# Mutations in an antibody Fv against a Paludisphaera helix-turn-helix regulator

A tyrosine, set between a proline and an arginine, lends an aromatic ring to one helix of the target, a helix-turn-helix transcriptional regulator from Paludisphaera. The binder is an antibody Fv.

Target sequence: MSCDGVEMGDSESHSAEWNELKREVSRRVREIRLELYGEHGGPMLASAIDVPYRNWVRYESGATMPGPALLRFLEVTGANPNWLLTGDGPRFSGQADQD

Starting Fv: VH: DVQLQESGPSLVKPSQTLSLTCSVTGDSISDLIWSWIRKFPGNRLEYMGYVAYDGNAGYNPSLKSRISITRDTSKNQYYLDLNSVTTEDTATYYCANEDEEYWGQGTLVTVSA VL: DIVLTQSPATLSVTPGNSVSLSCRASQSVNDELHWYQQKSHESPRLLIKAASQLVSGIPSRFSGSGSGTDFTLSINSVETEDFGMYFCQQDDRWPVTFGGGTKLEIK

The two are predicted to dock like this:
Amino acid sequence: MSCDGVEMGDSESHSAEWNELKREVSRRVREIRLELYGEHGGPMLASAIDVPYRNWVRYESGATMPGPALLRFLEVTGANPNWLLTGDGPRFSGQADQD
Amino acid sequence: DVQLQESGPSLVKPSQTLSLTCSVTGDSISDLIWSWIRKFPGNRLEYMGYVAYDGNAGYNPSLKSRISITRDTSKNQYYLDLNSVTTEDTATYYCANEDEEYWGQGTLVTVSA
Amino acid sequence: DIVLTQSPATLSVTPGNSVSLSCRASQSVNDELHWYQQKSHESPRLLIKAASQLVSGIPSRFSGSGSGTDFTLSINSVETEDFGMYFCQQDDRWPVTFGGGTKLEIK
């Protein structure tokens, strides 16, 4: 079968896909916060990872966590990096797959 | 770039609900957070709360059971509802983008019998 | 809530002179202190973010300094368009809070 050489999308379609990926990661970040700290626990988690509250709200709202904040978040929460970034696997590191 | 415009009534009676609309142009409200802030007579500012990209909102504890902030991404608008107002809610109300670099022009709402 | 105390309440200055405005926080807000200007009948305008970062488009005569609890907005060689209200804001701790303001007026 010949390779058609089909090019995917235009630059606007690529930008929309990037934004959707950022939103998916932010949603999972909020899932971890809700699990560990509850509906009103955003300020407590932000304090635990040493980030300003408004930056924390941004990270739950489509903004990308800077590397230092992400590393601290993973350390403090035990969230599984693969799940956080891709949606695959268990939500927490060291957690066996749950049925 | 980004423009925000508040709209709604300028006079509300005590015990009623104050309802305002923020119309946004030059950016989409389906990303980031979007805020309401008010300025009382005497120049005191109060951050009221925000609504996020997925419709979740955060509220100043001083207002918690009285305030609701919602959005309609198809209209690129977000809304403030403040229940059970009193004369102490008389203020100029502003909408603002996620880092408060852009503010609406403000709308004065008077609560009076 | 974090209380931000601005001083003085009113500052009278002759254009061309320099001034400093103070904002003190009731507990540390790290560097998450922002400065706004509001002229009569206008919306607030962000001048300085994160204590010392000048916002694009703001004249370089504005500068900010401080961290923790003690913050200063400085205006070198005040111009006539600088008169108005100045507010500090913190967003390190929920809820976001503002200072009571300093009125900068012509002497």
């Amino acid at each position: 079968m010949s390779c058609d050489g089909v090019e995917m999308g235009d630059s606007e379609s690529h930008s929309a896909e990037w934004n959707e990926l950022k939103r998916e990661v932010s949603r999972r970040v909020r899932e971890i916060r809700l699990e560990l700290y509850g509906e009103h626990g955003g300020p407590m988690l932000a304090s635990a990872i040493d980030v300003p509250y408004r930056n924390w709200v941004r990270y739950e709202s489509g903004a990308t966590m800077p590397g230092p904040a992400l590393l601290r978040f993973l350390e403090v929460t035990g969230a599984n990096p693969n799940w956080l970034l891709t949606g695959d696997g268990p939500r927490f590191s060291g957690q066996a797959d749950q049925d | 770039d980004v423009q925000l415009q508040e709209s709604g009534p300028s006079l509300v009676k005590p015990s009623q609900t104050l309802s305002l609309t923020c119309s946004v142009t030059g950016d989409s409200i389906s990303d980031l957070i979007w805020s309401w802030i008010r300025k009382f007579p005497g120049n005191r500012l109060e951050y009221m709360g925000y609504v996020a990209y997925d419709g979740n909102a955060g509220y100043n504890p001083s207002l918690k059971s009285r305030i609701s902030i919602t959005r309609d991404t198809s209209k690129n608008q977000y809304y403030l509802d403040l229940n059970s107002v009193t004369t102490e809610d008389t203020a100029t109300y502003y909408c603002a983008n996620e880092d408060e670099e852009y503010w609406g022009q403000g709308t004065l709402v008077t609560v009076s019998a | 809530d974090i209380v931000l105390t601005q001083s003085p309440a009113t500052l009278s200055v002759t254009p061309g002179n320099s001034v400093s405005l103070s904002c003190r926080a009731s507990q540390s807000v790290n560097d998450e202190l922002h400065w706004y200007q509001q002229k009569s009948h206008e919306s607030p305008r962000l001048l300085i973010k994160a204590a010392s970062q000048l916002v694009s488009g703001i004249p370089s005569r504005f500068s900010g300094s401080g961290s923790g609890t003690d913050f200063t907005l400085s205006i070198n060689s005040v111009e006539t368009e600088d008169f108005g209200m100045y507010f500090c804001q913190q967003d390190d701790r929920w809820p976001v809070t503002f200072g009571g303001g300093t009125k900068l007026e012509i002497k």

All structures are computed, and each binding outcome is a prediction drawn from the modeled interface rather than a measurement. Residues are numbered sequentially along each chain, not by an antibody convention. Each variant is built on and compared with the template, the best design up to that point. The first template is the starting Fv, which has no reliable placement on the target.

## Heavy-chain N56K and light-chain D91T

Carrying heavy-chain N56K and light-chain D91T, the modeled complex appears less stable than that of the template. The mutations add a positive charge to CDR-H2 and remove a negative one from CDR-L3. Neither design docks convincingly, so contacts cannot explain the decline.

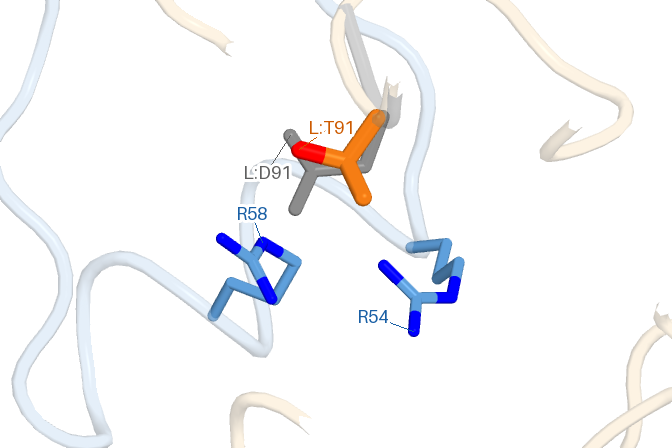
Light-chain D91T near target R54 and R58, with the template overlaid on the new pose, the old side chain gray, the new one orange and target residues blue. The close-ups each come from a single predicted structure, whose polar contacts are dashed; the text goes by what most predictions agree on, which may be fewer bonds.

## Heavy-chain Y53F/N56R and light-chain D91G

Per the model, heavy-chain Y53F/N56R with light-chain D91G probably impairs recognition of the target. CDR-H2 loses a hydroxyl and gains a long cationic side chain, while CDR-L3 trades a carboxylate for flexible glycine. The pose is uncertain, and the three effects cannot be separated.

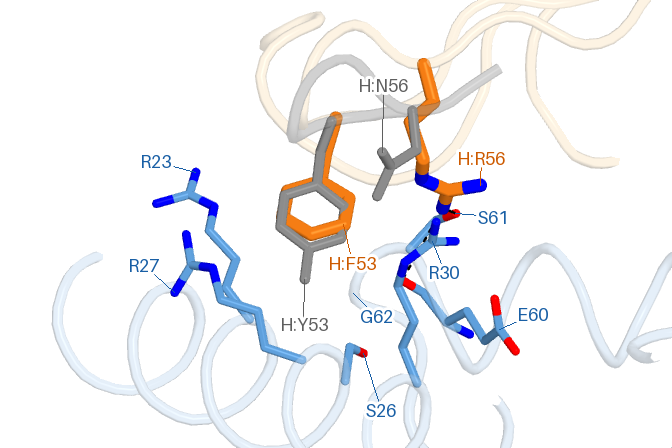
Heavy-chain Y53F/N56R with target residues including R27, R30, E60 and S61.

## Heavy-chain A52S/D99W

Versus the template, the heavy-chain A52S/D99W variant is predicted to be about an equally good binder. A hydroxyl enters CDR-H2 and a bulky indole replaces an acid in CDR-H3. The added aromatic surface produces no defined interface, and the template is kept.

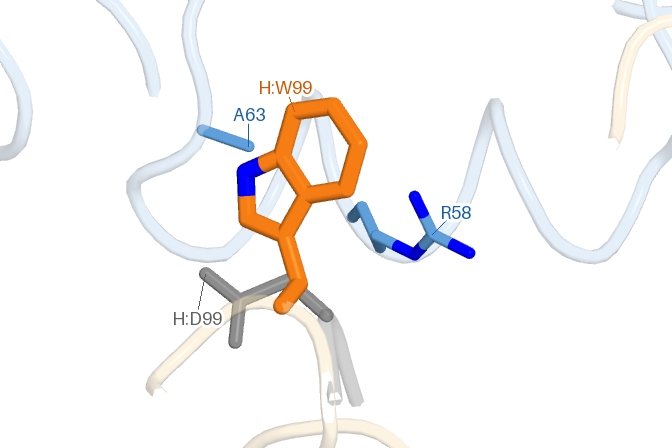
Heavy-chain D99W near target R58 and A63, with the template overlaid on the new pose.

## Light-chain E32T/D92P

Introducing light-chain E32T/D92P gives a decline in predicted binding. CDR-L1 and CDR-L3 each lose an acid, and proline restricts the backbone of the latter. Without a dependable pose, the cause stays open.

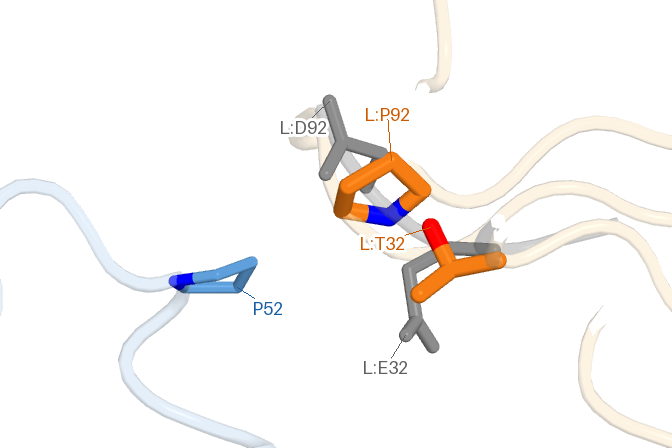
Light-chain E32T/D92P near target P52, with the template overlaid on the new pose.

## Light-chain D91P/D92E

In this model, light-chain D91P/D92E appears to leave the Fv worse at binding the target. One CDR-L3 aspartate becomes proline, and its neighbor keeps its charge on a longer side chain. Proline may distort the loop, but there are no trustworthy contacts to test that idea.

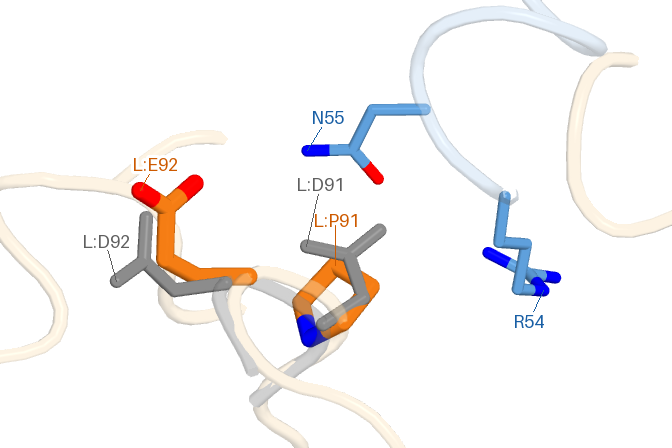
Light-chain D91P/D92E near target R54 and N55, with the template overlaid on the new pose.

## Heavy-chain Y53G and light-chain V96R

With heavy-chain Y53G and light-chain V96R, the computed complex appears less stable than that of the template. CDR-H2 loses an aromatic ring, and a compact hydrophobic residue in CDR-L3 becomes large and charged. Lost nonpolar packing is a possible cause, although the docking is unresolved.

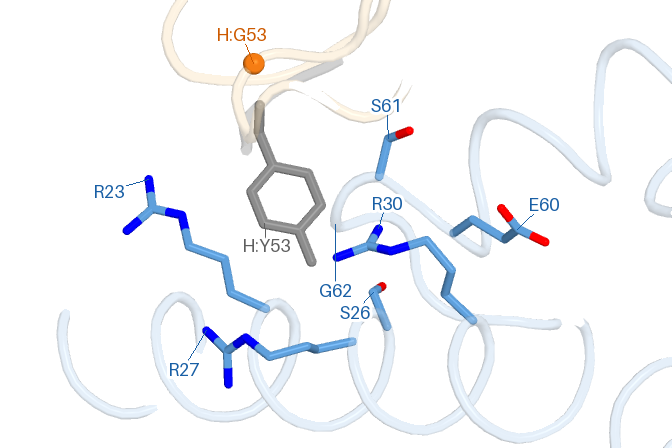
Heavy-chain Y53G with target residues including R30, E60 and S61.

## Heavy-chain D54K/N56Q

Heavy-chain D54K/N56Q probably impairs recognition of the target, according to the model. It reverses a charge in CDR-H2 and lengthens a nearby amide. Lysine may be unwelcome against this arginine-rich target, but neither design is placed well enough to show a specific repulsion.

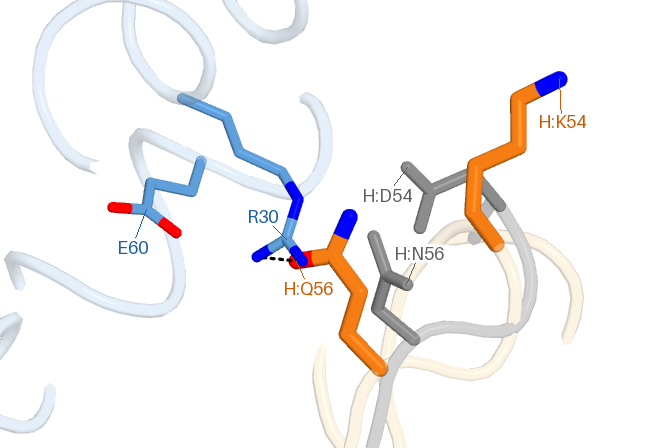
Heavy-chain D54K/N56Q with target R30 and E60.

## Heavy-chain L32W/Y53W

Against the template, the heavy-chain L32W/Y53W variant is expected to be the weaker binder. Tryptophans in CDR-H1 and CDR-H2 enlarge the surface available for packing, but the Fv finds no settled orientation. The starting design remains the template.

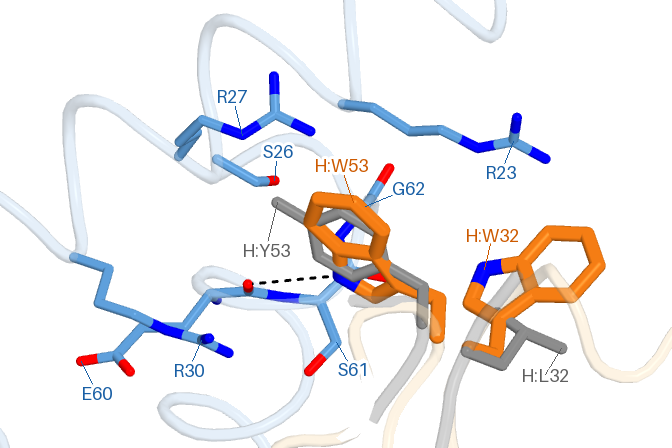
Heavy-chain L32W/Y53W with target residues including R23, R27, R30 and E60.

## Heavy-chain E101D and light-chain D92L

Introducing heavy-chain E101D and light-chain D92L gives a large improvement in predicted binding. The Fv now adopts a defined pose, in which light-chain L92 of CDR-L3 rests against target D50 and V51. Heavy-chain D101, a shortened acid in CDR-H3, makes no persistent contact with the target.

Leucine plausibly suits this target loop because it offers nonpolar surface where aspartate would face another carboxylate. The mutations are not tested separately, however, and heavy-chain E101D could act indirectly through loop shape. Both enter the template.

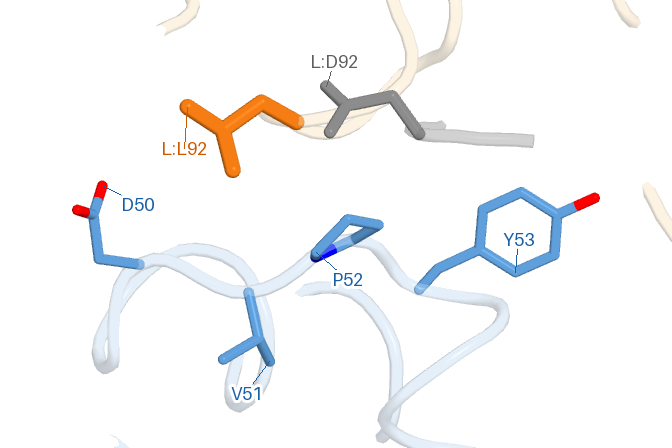
Light-chain D92L with target D50, V51, P52 and Y53.

## Heavy-chain Y50N/A52S

In this model, heavy-chain Y50N/A52S appears to leave the Fv far worse at binding. In the template, heavy-chain Y50 of CDR-H2 spans target P43, Y53 and V57, whereas asparagine reaches only target Y53. Heavy-chain S52 meets target V57 more closely than alanine does.

Heavy-chain I33 and Y53 gain contacts, but heavy-chain Y47 loses its packing and hydrogen bond with target Y53, and the heavy-chain E98 backbone releases target R54. The smaller amide probably covers the hydrophobic patch poorly, though the serine may share responsibility. Neither mutation is kept.

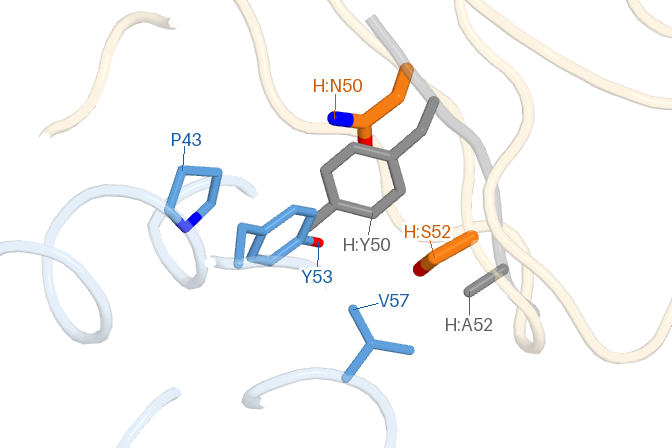
Heavy-chain Y50N/A52S with target P43, Y53 and V57.

## Heavy-chain Y53F/E100Q

Carrying heavy-chain Y53F/E100Q, the modeled complex appears about as stable as that of the template. Heavy-chain Y53 lies against target R30 and hydrogen-bonds to R30 and E60; phenylalanine, lacking the hydroxyl, instead contacts target V57 and S61. In CDR-H3, glutamine gives up the packing and salt bridge of E100 with target R54, and heavy-chain D99 loses its bridge to target R58. These interactions are either dispensable or offset by the new packing. The template is unchanged.

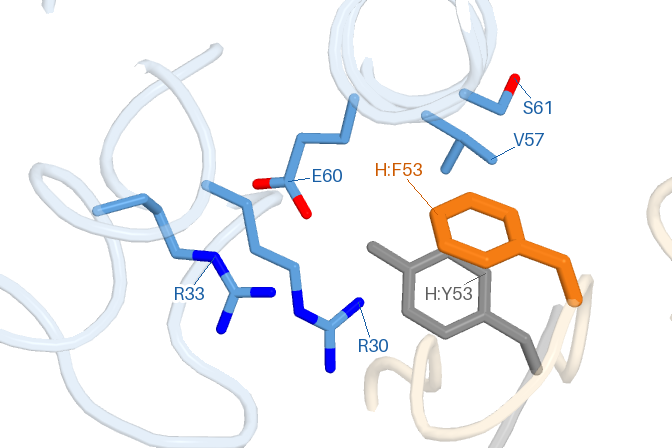
Heavy-chain Y53F with target R30, R33, V57, E60 and S61.

## Heavy-chain L32E/Y53T and light-chain N30K

Per the model, heavy-chain L32E/Y53T with light-chain N30K probably enhances recognition of the target. In CDR-L1, lysine reaches target D50 and forms a salt bridge where asparagine has no lasting contact. Heavy-chain T53 hydrogen-bonds to target S61 in place of the tyrosine's bonds to target R30 and E60. Heavy-chain position 32, in CDR-H1, has no steady partner before or after.

Elsewhere, heavy-chain D54 and D99 gain salt bridges to target R30 and R54, respectively, while heavy-chain E98 and E100 lose polar links to target R54 and R58. The benefit may come from this rearranged charge pairing, but no single mutation can be credited. All three are carried forward.

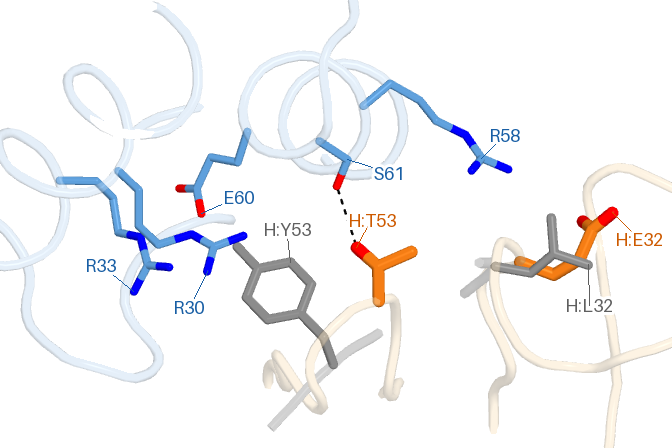
Heavy-chain L32E/Y53T with target R30, R33, R58, E60 and S61.

## Heavy-chain I29S and light-chain R93Y

Versus the template, the variant with heavy-chain I29S and light-chain R93Y is predicted to be the stronger binder. In CDR-L3, R93 forms a salt bridge with target D50 and a hydrogen bond to the target S47 backbone. Tyrosine lies against both residues and hydrogen-bonds to D50, apparently trading charge pairing for a closer fit.

Heavy-chain position 29 has no steady target contact in either form, yet its CDR-H1 neighbors engage: the S30 backbone bonds to target R58, and E32 contacts that arginine and bonds to target S61. Heavy-chain T53 loses its own bond to S61, and heavy-chain D99 its bridges to target R54 and R58. Serine may let CDR-H1 settle differently, so either mutation could contribute. Both join the template.

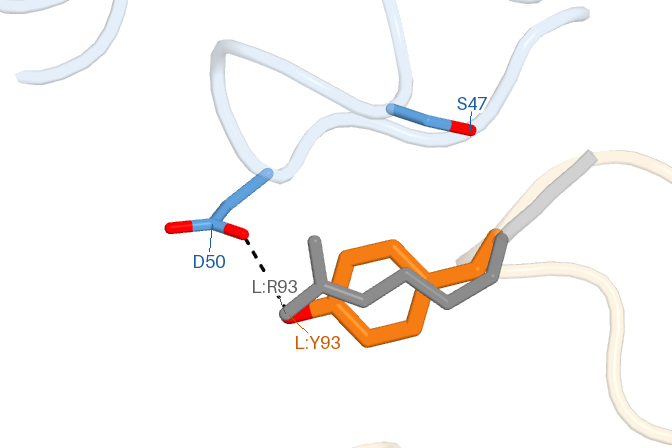
Light-chain R93Y with target S47 and D50.

## Heavy-chain N56T/E100Q

Introducing heavy-chain N56T/E100Q gives essentially no shift in predicted binding. In CDR-H2, N56 only grazes target R33, E39 and E60, and threonine is similarly peripheral. Glutamine removes the heavy-chain E100 salt bridge to target R54, which is present again in this template, and heavy-chain Y47 loses its packing against target Y53. A second neutral result involving E100Q suggests that this bridge contributes little. The template is retained.

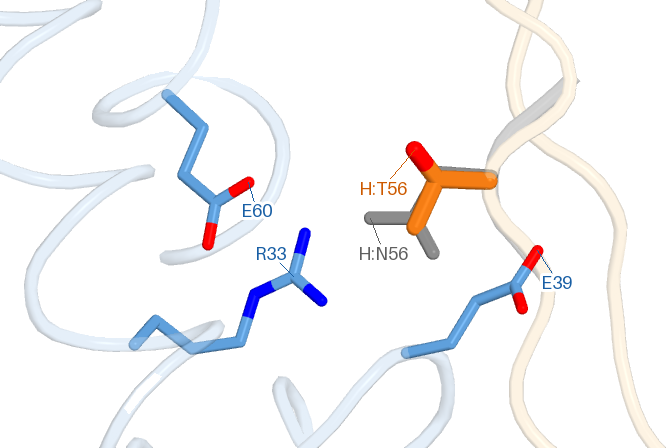
Heavy-chain N56T with target R33, E39 and E60.

## Heavy-chain D54N and light-chain L92Y

In this model, heavy-chain D54N with light-chain L92Y appears to leave the Fv much worse at binding. Neutralizing the CDR-H2 aspartate replaces its salt bridge to target R30 with a hydrogen bond to target S61. In CDR-L3, leucine covers target V51 and P52, whereas tyrosine retains only P52.

Heavy-chain N56 picks up target R30, but heavy-chain S30 and E32 lose their hold on target R58. Lost charge pairing and a poorly fitting ring are both plausible causes, and the variant is dropped.

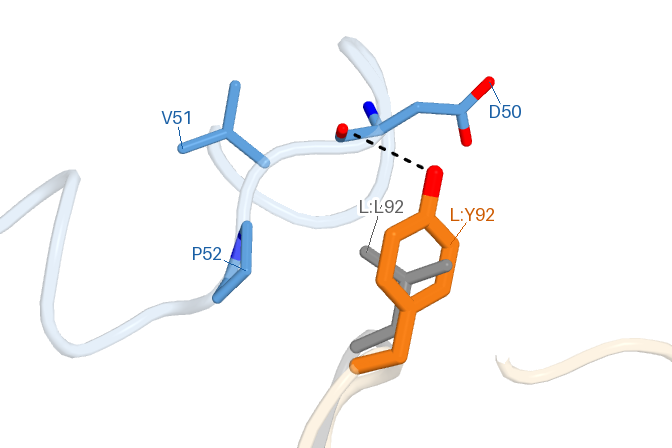
Light-chain L92Y with target D50, V51 and P52.

## Heavy-chain Y50W and light-chain Y93N

Carrying heavy-chain Y50W and light-chain Y93N, the modeled complex appears far less stable than that of the template. Tryptophan keeps contact with target V57 and hydrogen-bonds to target Y53, but lacks the tyrosine's packing against target P43 and Y53. Asparagine in CDR-L3 loses target S47 and D50.

The pose shifts, and new links, including a salt bridge from light-chain K30 to target D50, accompany the loss of CDR-H1 contacts with target R58. Tyrosine may be the better size at both sites, though the costs cannot be apportioned. The template stands.

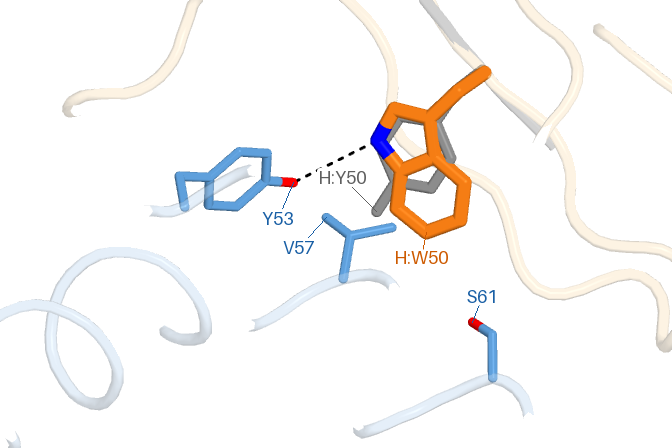
Heavy-chain Y50W near target Y53, V57 and S61, with the template overlaid on the new pose.

## Light-chain E32M/D91M/W94Y

Per the model, light-chain E32M/D91M/W94Y probably impairs recognition severely. In the template, light-chain E32 touches target P52 and light-chain D91 pairs with target R54. Light-chain W94 covers target P43, M44 and Y53 while its backbone bonds to target S47.

The variant docks differently: light-chain M32 meets target A48, M91 only brushes the target, and Y94 keeps just target M44. Removing both an ion pair and a broad indole from CDR-L3 may undermine the template's orientation. None of the three is kept.

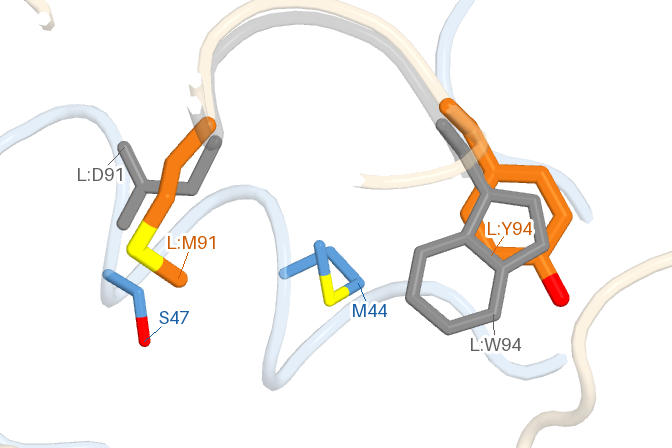
Light-chain D91M/W94Y near target M44 and S47, with the template overlaid on the new pose.

## Heavy-chain A57S and light-chain E32Y

Versus the template, the variant with heavy-chain A57S and light-chain E32Y is expected to bind about equally well. In CDR-H2, alanine hydrogen-bonds to target H40 through its backbone, and serine also bonds to H40. In CDR-L1, tyrosine rests on target P52 as glutamate does. The preserved contacts probably account for the tolerance, and the template stays.

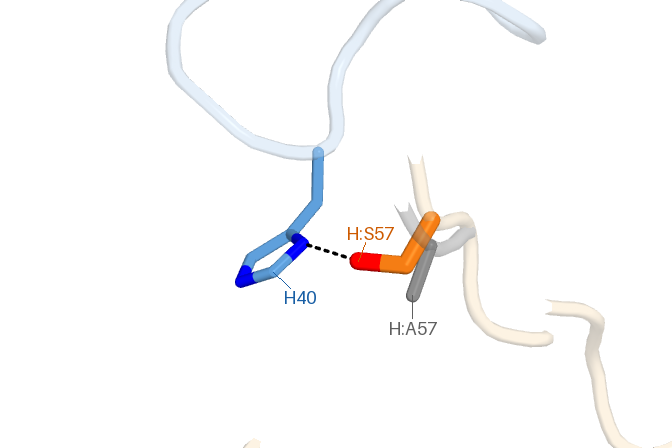
Heavy-chain A57S with target H40.

## Final design

The best design carries heavy-chain I29S/L32E/Y53T/E101D and light-chain N30K/D92L/R93Y. It has a confidently modeled interface and is predicted to bind far better than the starting Fv.

Final Fv: VH: DVQLQESGPSLVKPSQTLSLTCSVTGDSSSDEIWSWIRKFPGNRLEYMGYVATDGNAGYNPSLKSRISITRDTSKNQYYLDLNSVTTEDTATYYCANEDEDYWGQGTLVTVSA VL: DIVLTQSPATLSVTPGNSVSLSCRASQSVKDELHWYQQKSHESPRLLIKAASQLVSGIPSRFSGSGSGTDFTLSINSVETEDFGMYFCQQDLYWPVTFGGGTKLEIK

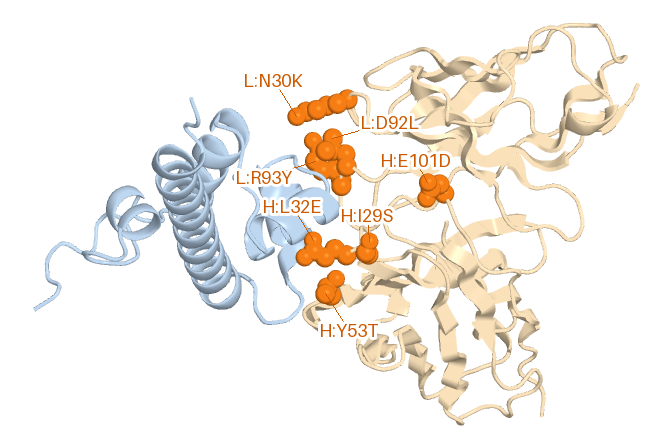
The whole final complex, with the target pale blue, the binder pale orange and side chains that differ from the start as orange spheres.

## What the target wants from a binder

The predictions favor aromatic and aliphatic cover for target Y53 and the nearby P43, M44 and V57, supplied by heavy-chain I33, Y47 and Y50 and light-chain W94 and V96. Beside this patch, they favor leucine at light-chain 92 against target V51 and P52, and tyrosine at light-chain 93 to lie along target S47 and hydrogen-bond to D50.

They also favor acids facing the target's arginines: heavy-chain D54 for R30, heavy-chain E32 and E98 for R58, and light-chain D91 for R54. Not every salt bridge appears necessary, since heavy-chain position 100 accepts glutamine and the light-chain K30 bridge is absent from the final interface. Threonine at heavy-chain 56, serine at heavy-chain 57 and tyrosine at light-chain 32 also appear tolerated.

The predictions disfavor variants that shrink or enlarge heavy-chain Y50, remove the acid at heavy-chain 54 or light-chain 91, put tyrosine at light-chain 92, or reduce the aromatic side chains at light-chain 93 and 94. Because every variant combines mutations, these preferences are inferences. Together they point to a closely fitted nonpolar center on target Y53, bordered by carboxylates that meet the surrounding arginines.